# Nanobody swaps against a DUF4265 domain-containing protein

The surface covered by the nanobody in this work consisted of several β-strands, their neighbouring loops and a small part of a helix. It belonged to a DUF4265 domain-containing protein from Archangiaceae. All structures were computer models, and effects on binding were predicted by scoring their interfaces, not measured.

Target sequence: MTGTSTAQHVKILFRLEQDEDGYPPVSAETLWAITMDENLYKLDNIPFFATGIAVEDVVRAELEAGQLLYKEVVHPSGHSTFRVVVYNHDEVPEVRETFKQLGCLTEQSHLRGLIAIDVPPSVSWDELKRVLNTGREQDRWDYEEACLARS

Starting nanobody: QVQLVESGGGVVQPGRSLRLSCAASGFIGFPLGMGWYRQAPGKQRELVASINGLSGYINYADSVKGRFTISRDNSKNTMYLQMNSLKPEDTAVYYCATKTISFSTRESVEHWGQGTQVTVSS

Modelled complex:
Amino acid sequence: MTGTSTAQHVKILFRLEQDEDGYPPVSAETLWAITMDENLYKLDNIPFFATGIAVEDVVRAELEAGQLLYKEVVHPSGHSTFRVVVYNHDEVPEVRETFKQLGCLTEQSHLRGLIAIDVPPSVSWDELKRVLNTGREQDRWDYEEACLARS
Amino acid sequence: QVQLVESGGGVVQPGRSLRLSCAASGFIGFPLGMGWYRQAPGKQRELVASINGLSGYINYADSVKGRFTISRDNSKNTMYLQMNSLKPEDTAVYYCATKTISFSTRESVEHWGQGTQVTVSS
């Protein structure tokens, strides 16, 4: 955060639709966001399960029963969101460094091996996909495309 | 290729304890849950205990509550079933199982071990 004033950080609730197999294994996720305007918030951390959203997206959320509930993306940021399940948990630090060197940010969840990846628009898509696919082909991880800025 | 290998079964007297282990390797996809099942001769396979993959919520069959404890050592990719106060009715082949989902295909797959025999008799 690089402001001269106190930015207002709030939590936004994302309701998740679970499929018949129970994925995602939770029905809701909260994300930190910065207040931009009435009912407009800029996302400030990487979603682990919510789809169709990315860091720095400006979203609309409305107060319902004491919680800010996500409604829609208003201004896409151009970031993408990926998720990686690293099979050997001892490799997680190395894997996070690999994506950091590509220009991504990562967050590690309480689920060991699950990493959320933020992909700024400046990152080479071909290089990112090559790294992701290579790791999957080598049985180092599986991955999910949670939000693609360009599809 | 997911591989599940059970160990720790055997023959014990009623009232004694056993600890089963399930070593897992070769995970493909996101794990949704893991558990122990058992099948006695002539009976259908039944759930003994399970752990939800994300929440960590644990379920036990009523017949084992208070006697069995499921646990997990994530550093070794190993799940355990501590079985105390064993009864002849606990005699069965015990299986570990996991359910995973592939991010690329969105299909779930159940993976089963080959089982380990537990016999409780005097």

Residues were numbered sequentially along each chain, not by an antibody scheme. Each design was made from the current lead, the best sequence up to that point, and compared with it. The starting nanobody had no reliably modelled position on the target.

## 1. I28W and R106N

The swaps I28W in CDR1 and R106N in CDR3 ranked worse than the start. One enlarged a hydrophobic side chain and the other removed a positive charge. Neither the starting nanobody nor this design could be placed with confidence, so no contacts explained the result. The start remained the current lead.

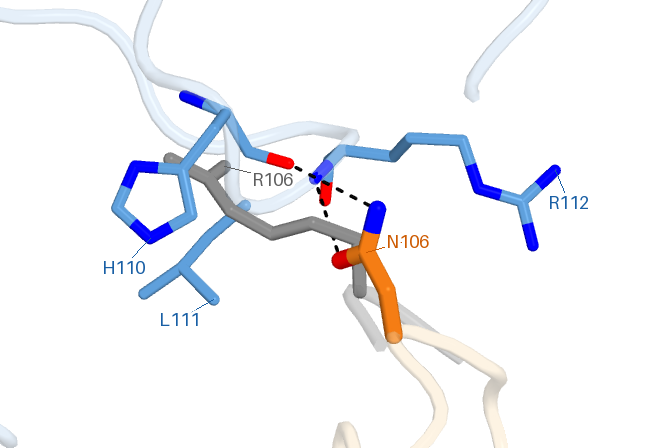
R106N near target His110, Leu111 and Arg112, with the old binder laid onto the new pose, the old side chain in gray, the new one in orange and target residues in blue. Throughout, dashed lines are the polar contacts of just the one model drawn; the text counts only contacts that most of the models share.

## 2. F30L and I101D

Pairing F30L in CDR1 with I101D in CDR3 reduced predicted binding. An aromatic ring gave way to a smaller aliphatic group, and a hydrophobic residue became acidic. The placement stayed uncertain, leaving no structural basis for blaming either swap, and the design was dropped.

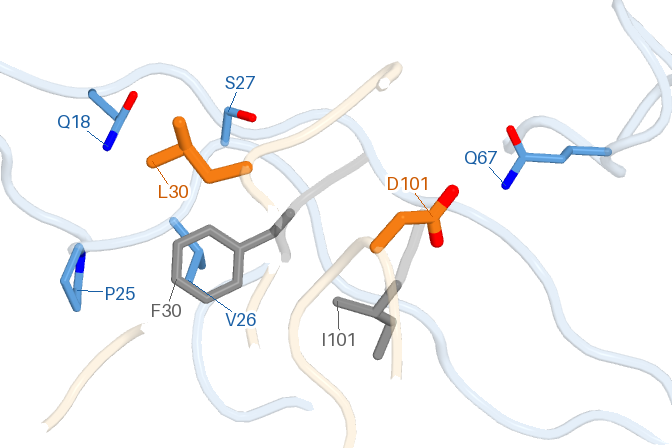
F30L and I101D with target Gln18, Pro25, Val26, Ser27 and Gln67, the old binder laid onto the new pose.

## 3. F30L and L54V

F30L, this time with L54V in CDR2, was favored by the calculation. The nanobody now took up a defined position. Its Leu30 packed against target Tyr23, Leu111 and Leu114, while its Val54 sat among target Pro25, Val26, Phe49 and Leu111.

Both swaps reduced bulk while staying hydrophobic, which may have let the two loops settle on this nonpolar patch. Neither was tested alone, so the credit belonged to the pair. This design became the current lead.

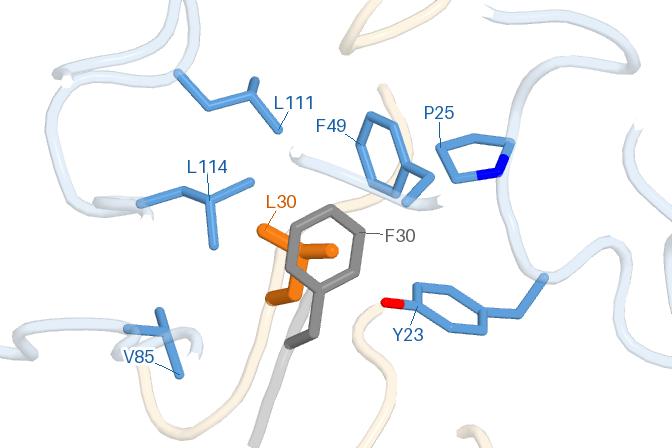
F30L among target Tyr23, Pro25, Phe49, Val85, Leu111 and Leu114.

## 4. G53L and E110Y

With G53L in CDR2 and E110Y in CDR3, predicted binding was essentially unchanged. Binder Gly53 had only grazed target Leu111. In the variant, binder Leu53 and Val54 made backbone hydrogen bonds to target His110, and binder Leu32 gained packing against target Tyr23. Binder position 110 had no lasting contact as either residue. The added contacts brought no evident net benefit, and neither swap was kept.

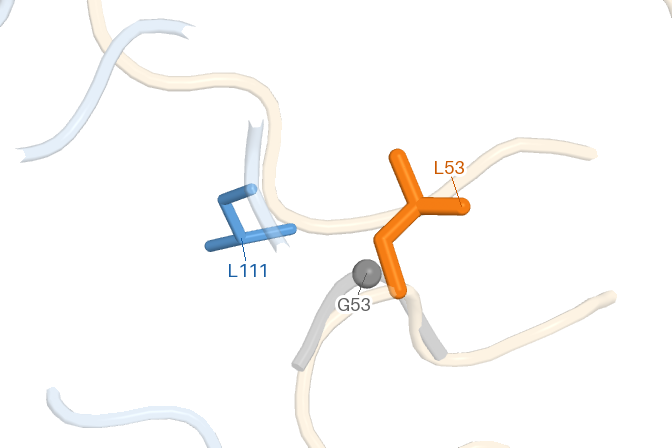
G53L beside target Leu111.

## 5. G53T and K99R

G53T together with K99R in CDR3 was disfavored by the calculation. Binder Thr53 only brushed target His110 and Leu111, and binder Arg99 kept the hydrogen bond that lysine had made to the backbone of target Asp21. Binder Val54 even gained a backbone hydrogen bond to target His110, so the contacts did not account for the loss. A β-branched threonine may have suited the loop less well than glycine. The current lead stood.

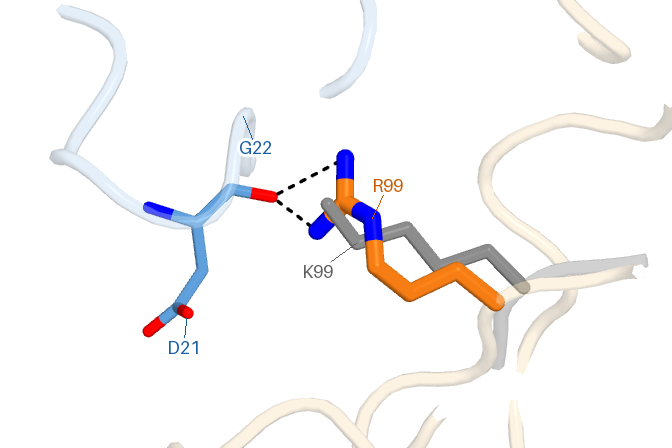
K99R beside target Asp21 and Gly22.

## 6. I28L and P31R

The CDR1 swaps I28L and P31R ranked far worse and were discarded. In the current lead, binder Ile28 rested on target Tyr87 and binder Pro31 lightly touched target Leu111, whereas the variant had no dependable pose. Replacing proline loosens the backbone, and arginine would have brought a large charged group near a nonpolar patch. That was a plausible cause, although its effect could not be separated from that of I28L.

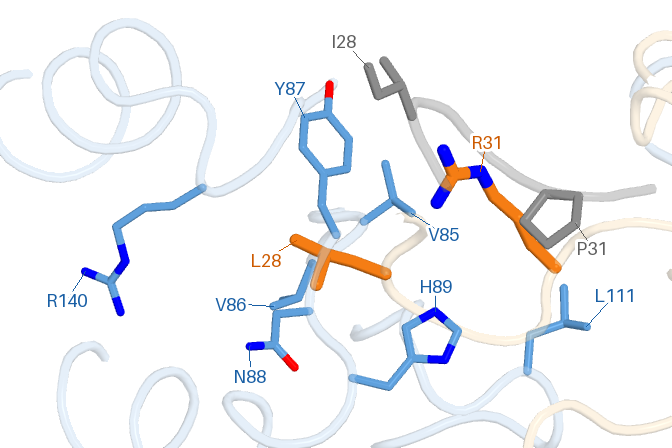
P31R and I28L laid onto the earlier design's pose, near target residues including Val85, Tyr87, Leu111 and Arg140.

## 7. N52D

The single CDR2 swap N52D was predicted to destabilize the complex. Binder Asn52 had formed a hydrogen bond to the backbone of target Pro25, and with aspartate the nanobody could no longer be positioned reliably.

The two side chains are almost the same shape, but only asparagine normally donates a hydrogen bond. Because a proline backbone offers just an acceptor, its carbonyl oxygen, losing the donor was the likely problem. Asn52 was retained.

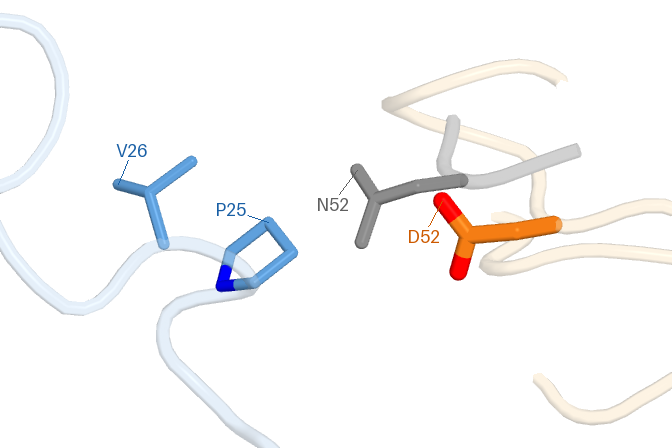
N52D beside target Pro25 and Val26.

## 8. L32Q and F103Y

Combining L32Q in CDR1 with F103Y in CDR3 sharply reduced predicted binding. Binder Leu32 had lain against target Pro25. Binder Phe103 had nestled among target Tyr23, Arg83, Val85, Leu114, Asp142, Tyr143 and Glu144, with a backbone hydrogen bond to Asp142.

The variant lost this well-defined placement. Both swaps put polar groups at packed positions, where shedding water is costly without a new hydrogen-bond partner. Either or both could have been responsible, and neither was carried forward.

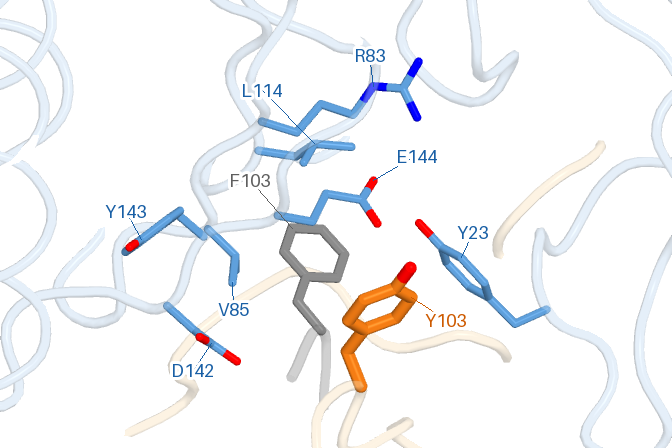
F103Y laid onto the earlier design's pose, among target Tyr23, Arg83, Val85, Leu114, Asp142, Tyr143 and Glu144.

## 9. I28K

The single CDR1 swap I28K was predicted to stabilize the complex. Like the isoleucine before it, binder Lys28 packed against target Tyr87, but it also reached target Asp139 and formed a salt bridge. Lysine apparently did two jobs here, its methylene chain preserving the contact with the ring while its charged tip paired with the acid. This design took over as the current lead.

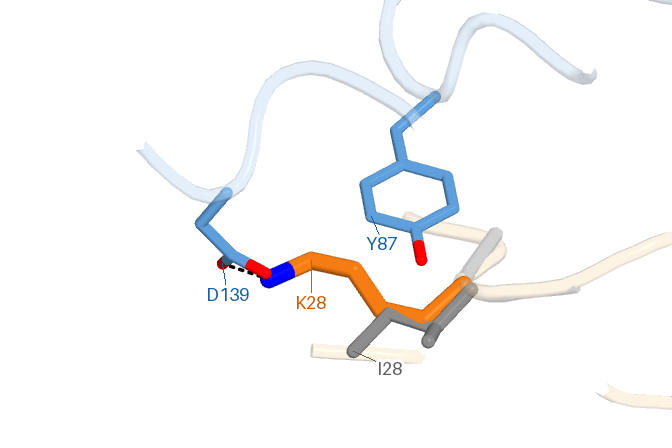
I28K with target Tyr87 and Asp139.

## 10. V54L and R106G

The design carrying V54L and R106G ranked worse, and it adopted a different pose. Binder residue 54 left the patch around target Pro25 and Phe49 and, as leucine, lay against target Val85, Asp142 and Glu144. Binder Arg106 had packed against target Tyr23, whereas Gly106 made only glancing contact with target His89.

The result fitted a preference for valine at 54, as design 3 had suggested, but a more flexible CDR3 could also have caused the shift. Both swaps were set aside.

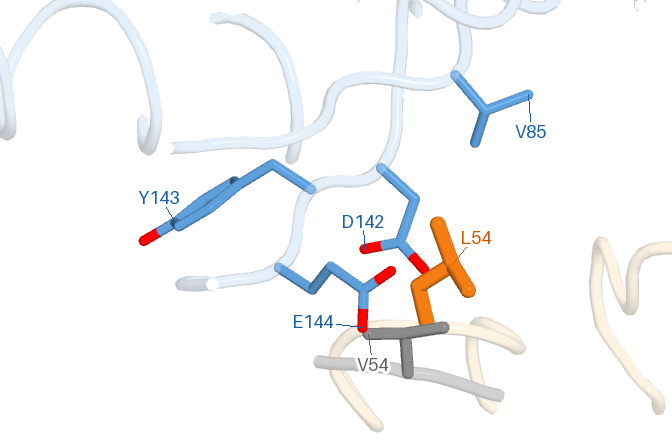
V54L near target Val85, Asp142, Tyr143 and Glu144, the old binder laid onto the new pose.

## 11. S55E and R106Y

S55E in CDR2 and R106Y in CDR3 left the ranking about the same. Binder Glu55 packed against target Val26, which serine had scarcely reached. Binder Tyr106 kept the contact with target Tyr23 and added a hydrogen bond to target Glu144.

Elsewhere, binder Leu30 lost its packing with target Val85, and binder Asn52 and Ser102 lost their hydrogen bonds to target Pro25 and Asp142, respectively. Gains and losses seemed to cancel, and the current lead was kept.

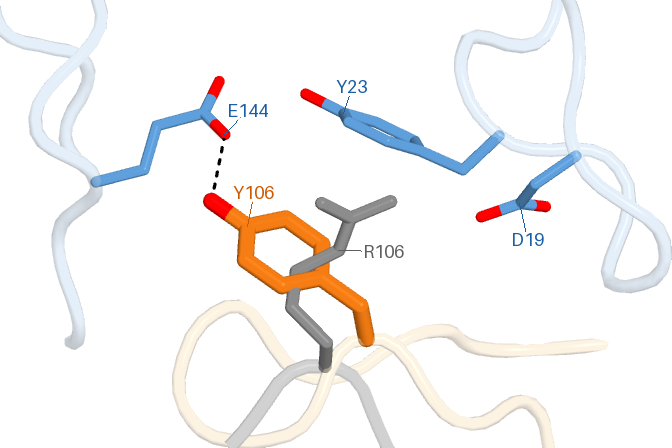
R106Y with target Asp19, Tyr23 and Glu144.

## 12. K28I and V54Y

After the swaps K28I and V54Y, predicted binding was reduced. Restoring isoleucine at binder position 28 removed the salt bridge to target Asp139 and left only faint contact with target Tyr87. Binder Tyr54 touched the same target residues as valine had. Given design 9, losing the lysine probably explained at least part of the decline, while the effect of tyrosine remained unresolved. Neither swap was adopted.

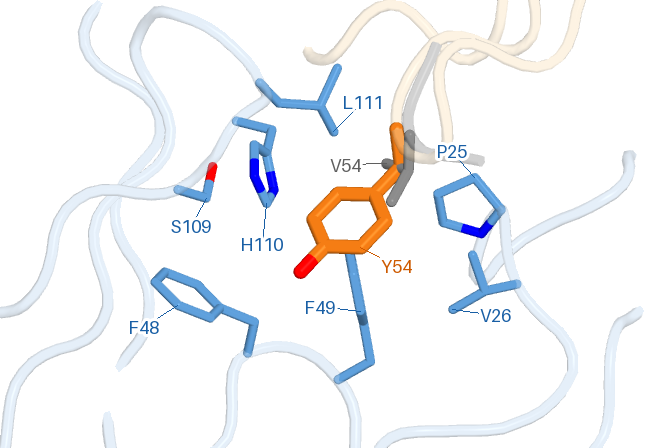
V54Y among target residues including Pro25, Val26, Phe49 and Leu111.

## 13. I101R and E107R

Two CDR3 swaps, I101R and E107R, improved predicted binding. Binder Arg101 preserved the packing that isoleucine had made with target Tyr23 and added salt bridges to target Asp19 and Asp21. Binder Glu107 had lacked a stable partner, but Arg107 also paired with Asp21, and binder Ser108 gained a backbone hydrogen bond to that same aspartate.

In exchange, binder Leu30 and Phe103 lost contact with target Tyr23, and binder Ser102 lost its hydrogen bond to target Asp142. Matching positive charge to the acidic target loop apparently outweighed these losses. Both swaps entered the current lead, their separate contributions unknown.

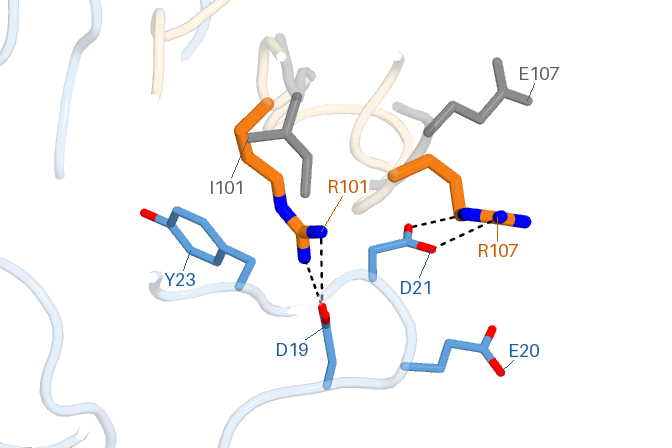
I101R and E107R with target Asp19, Glu20, Asp21 and Tyr23.

## 14. K99R and S108T

K99R and S108T, both in CDR3, made no appreciable difference to predicted binding. Binder Arg99 reproduced the lysine's hydrogen bond to the backbone of target Asp21, and binder Thr108 met Asp21 just as serine had. Binder Leu30 regained contact with target Tyr23. These conservative swaps were not kept, though their neutral result hinted that G53T had been the costlier part of design 5.

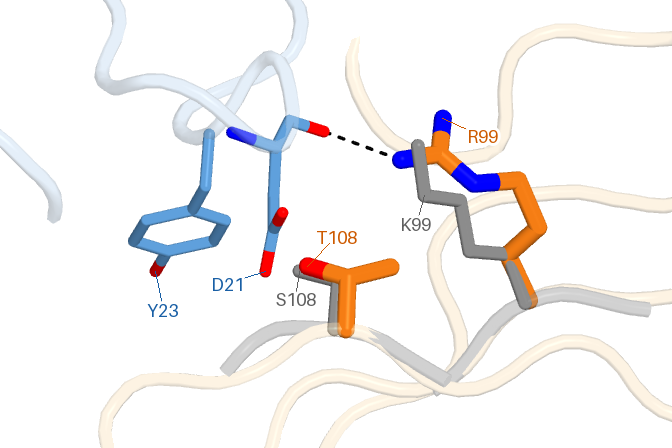
S108T and K99R near target Asp21 and Tyr23.

## 15. F103R

On its own, F103R was strongly disfavored by the calculation. Binder Arg103 kept the backbone hydrogen bond to target Asp142 and gained a hydrogen bond to target Tyr23 and a salt bridge to target Glu144. However, it lost the ring's packing with target Leu114, Asp142 and Tyr143, and put its positive charge close to target Arg83.

Binder Lys99, Arg107 and Ser108 also lost their bonds to target Asp21. The new polar contacts seemed a poor trade for aromatic packing and a well-seated CDR3, and Phe103 stayed.

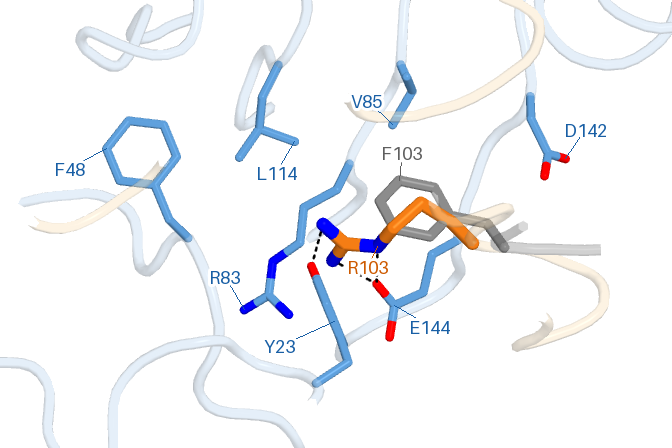
F103R among target Tyr23, Phe48, Arg83, Val85, Leu114, Asp142 and Glu144.

## 16. S108T

Tested alone, S108T ranked about level with the current lead and was not taken up. Binder Thr108 kept the packing and backbone hydrogen bond with target Asp21, suggesting that its extra methyl group mattered little. Binder Leu30 again touched target Tyr23, while binder Lys99 and Arg101 lost their bonds to Asp21, with no clear net effect.

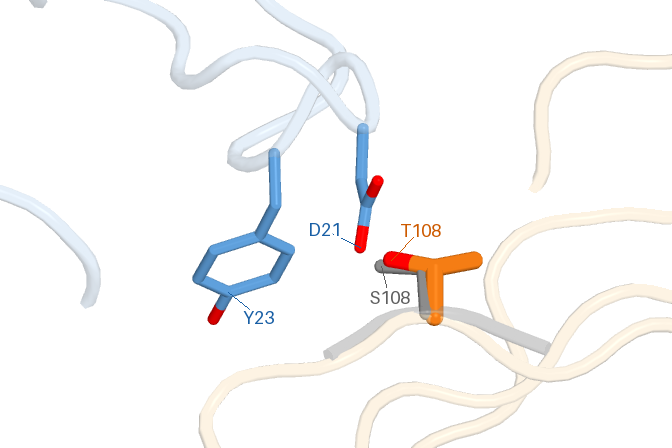
S108T beside target Asp21 and Tyr23.

## The best design

Design 13 was the best overall and ranked far better than the start. It carried I28K, F30L, L54V, I101R and E107R, and its interface was predicted with moderate confidence.

Final sequence: QVQLVESGGGVVQPGRSLRLSCAASGFKGLPLGMGWYRQAPGKQRELVASINGVSGYINYADSVKGRFTISRDNSKNTMYLQMNSLKPEDTAVYYCATKTRSFSTRRSVEHWGQGTQVTVSS

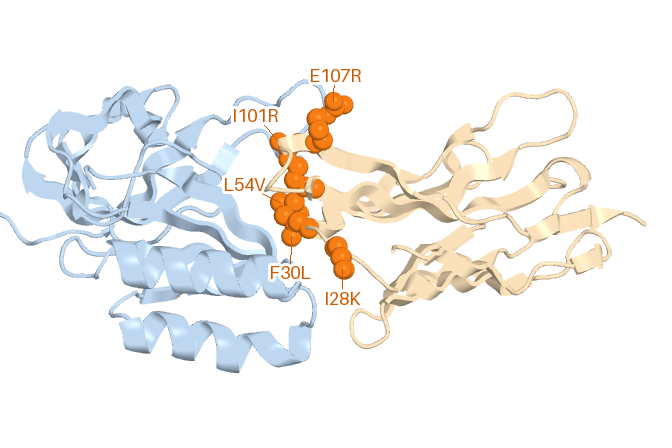
The whole final complex, with the target in pale blue, the binder in pale orange and side chains that differ from the start as orange spheres.

## What this target wants from a binder

The predictions favored a hydrophobic centre with positive charges around it. Binder Phe103 lay across the target strands bearing Val85, Leu114 and Tyr143, and was preferred to arginine by a wide margin. Aliphatic side chains at binder Leu30, Leu32 and Val54 covered the nonpolar surface around target Pro25, Phe49 and Leu111. Binder position 52 appeared to need a hydrogen-bond donor such as asparagine.

Around this centre, the calculation favored lysine at binder position 28, facing target Asp139, and the arginine pair at 101 and 107, facing target Asp19 and Asp21. Binder Lys99 and Ser108 also held that acidic loop and tolerated conservative swaps. Binder Ser104 and framework Asn74, never varied, added hydrogen bonds to target Asp142 and Arg112, respectively.

The predictions argued against a positive charge at binder position 103, next to target Arg83, and against aspartate at 52. On the weaker evidence of paired swaps, they also discouraged added polarity at 32 and 103, arginine in place of Pro31, threonine at 53 and an acid at 101. Extra contacts alone did not ensure a better ranking, and added charges were favored where they met an opposite charge while leaving the hydrophobic packing largely intact.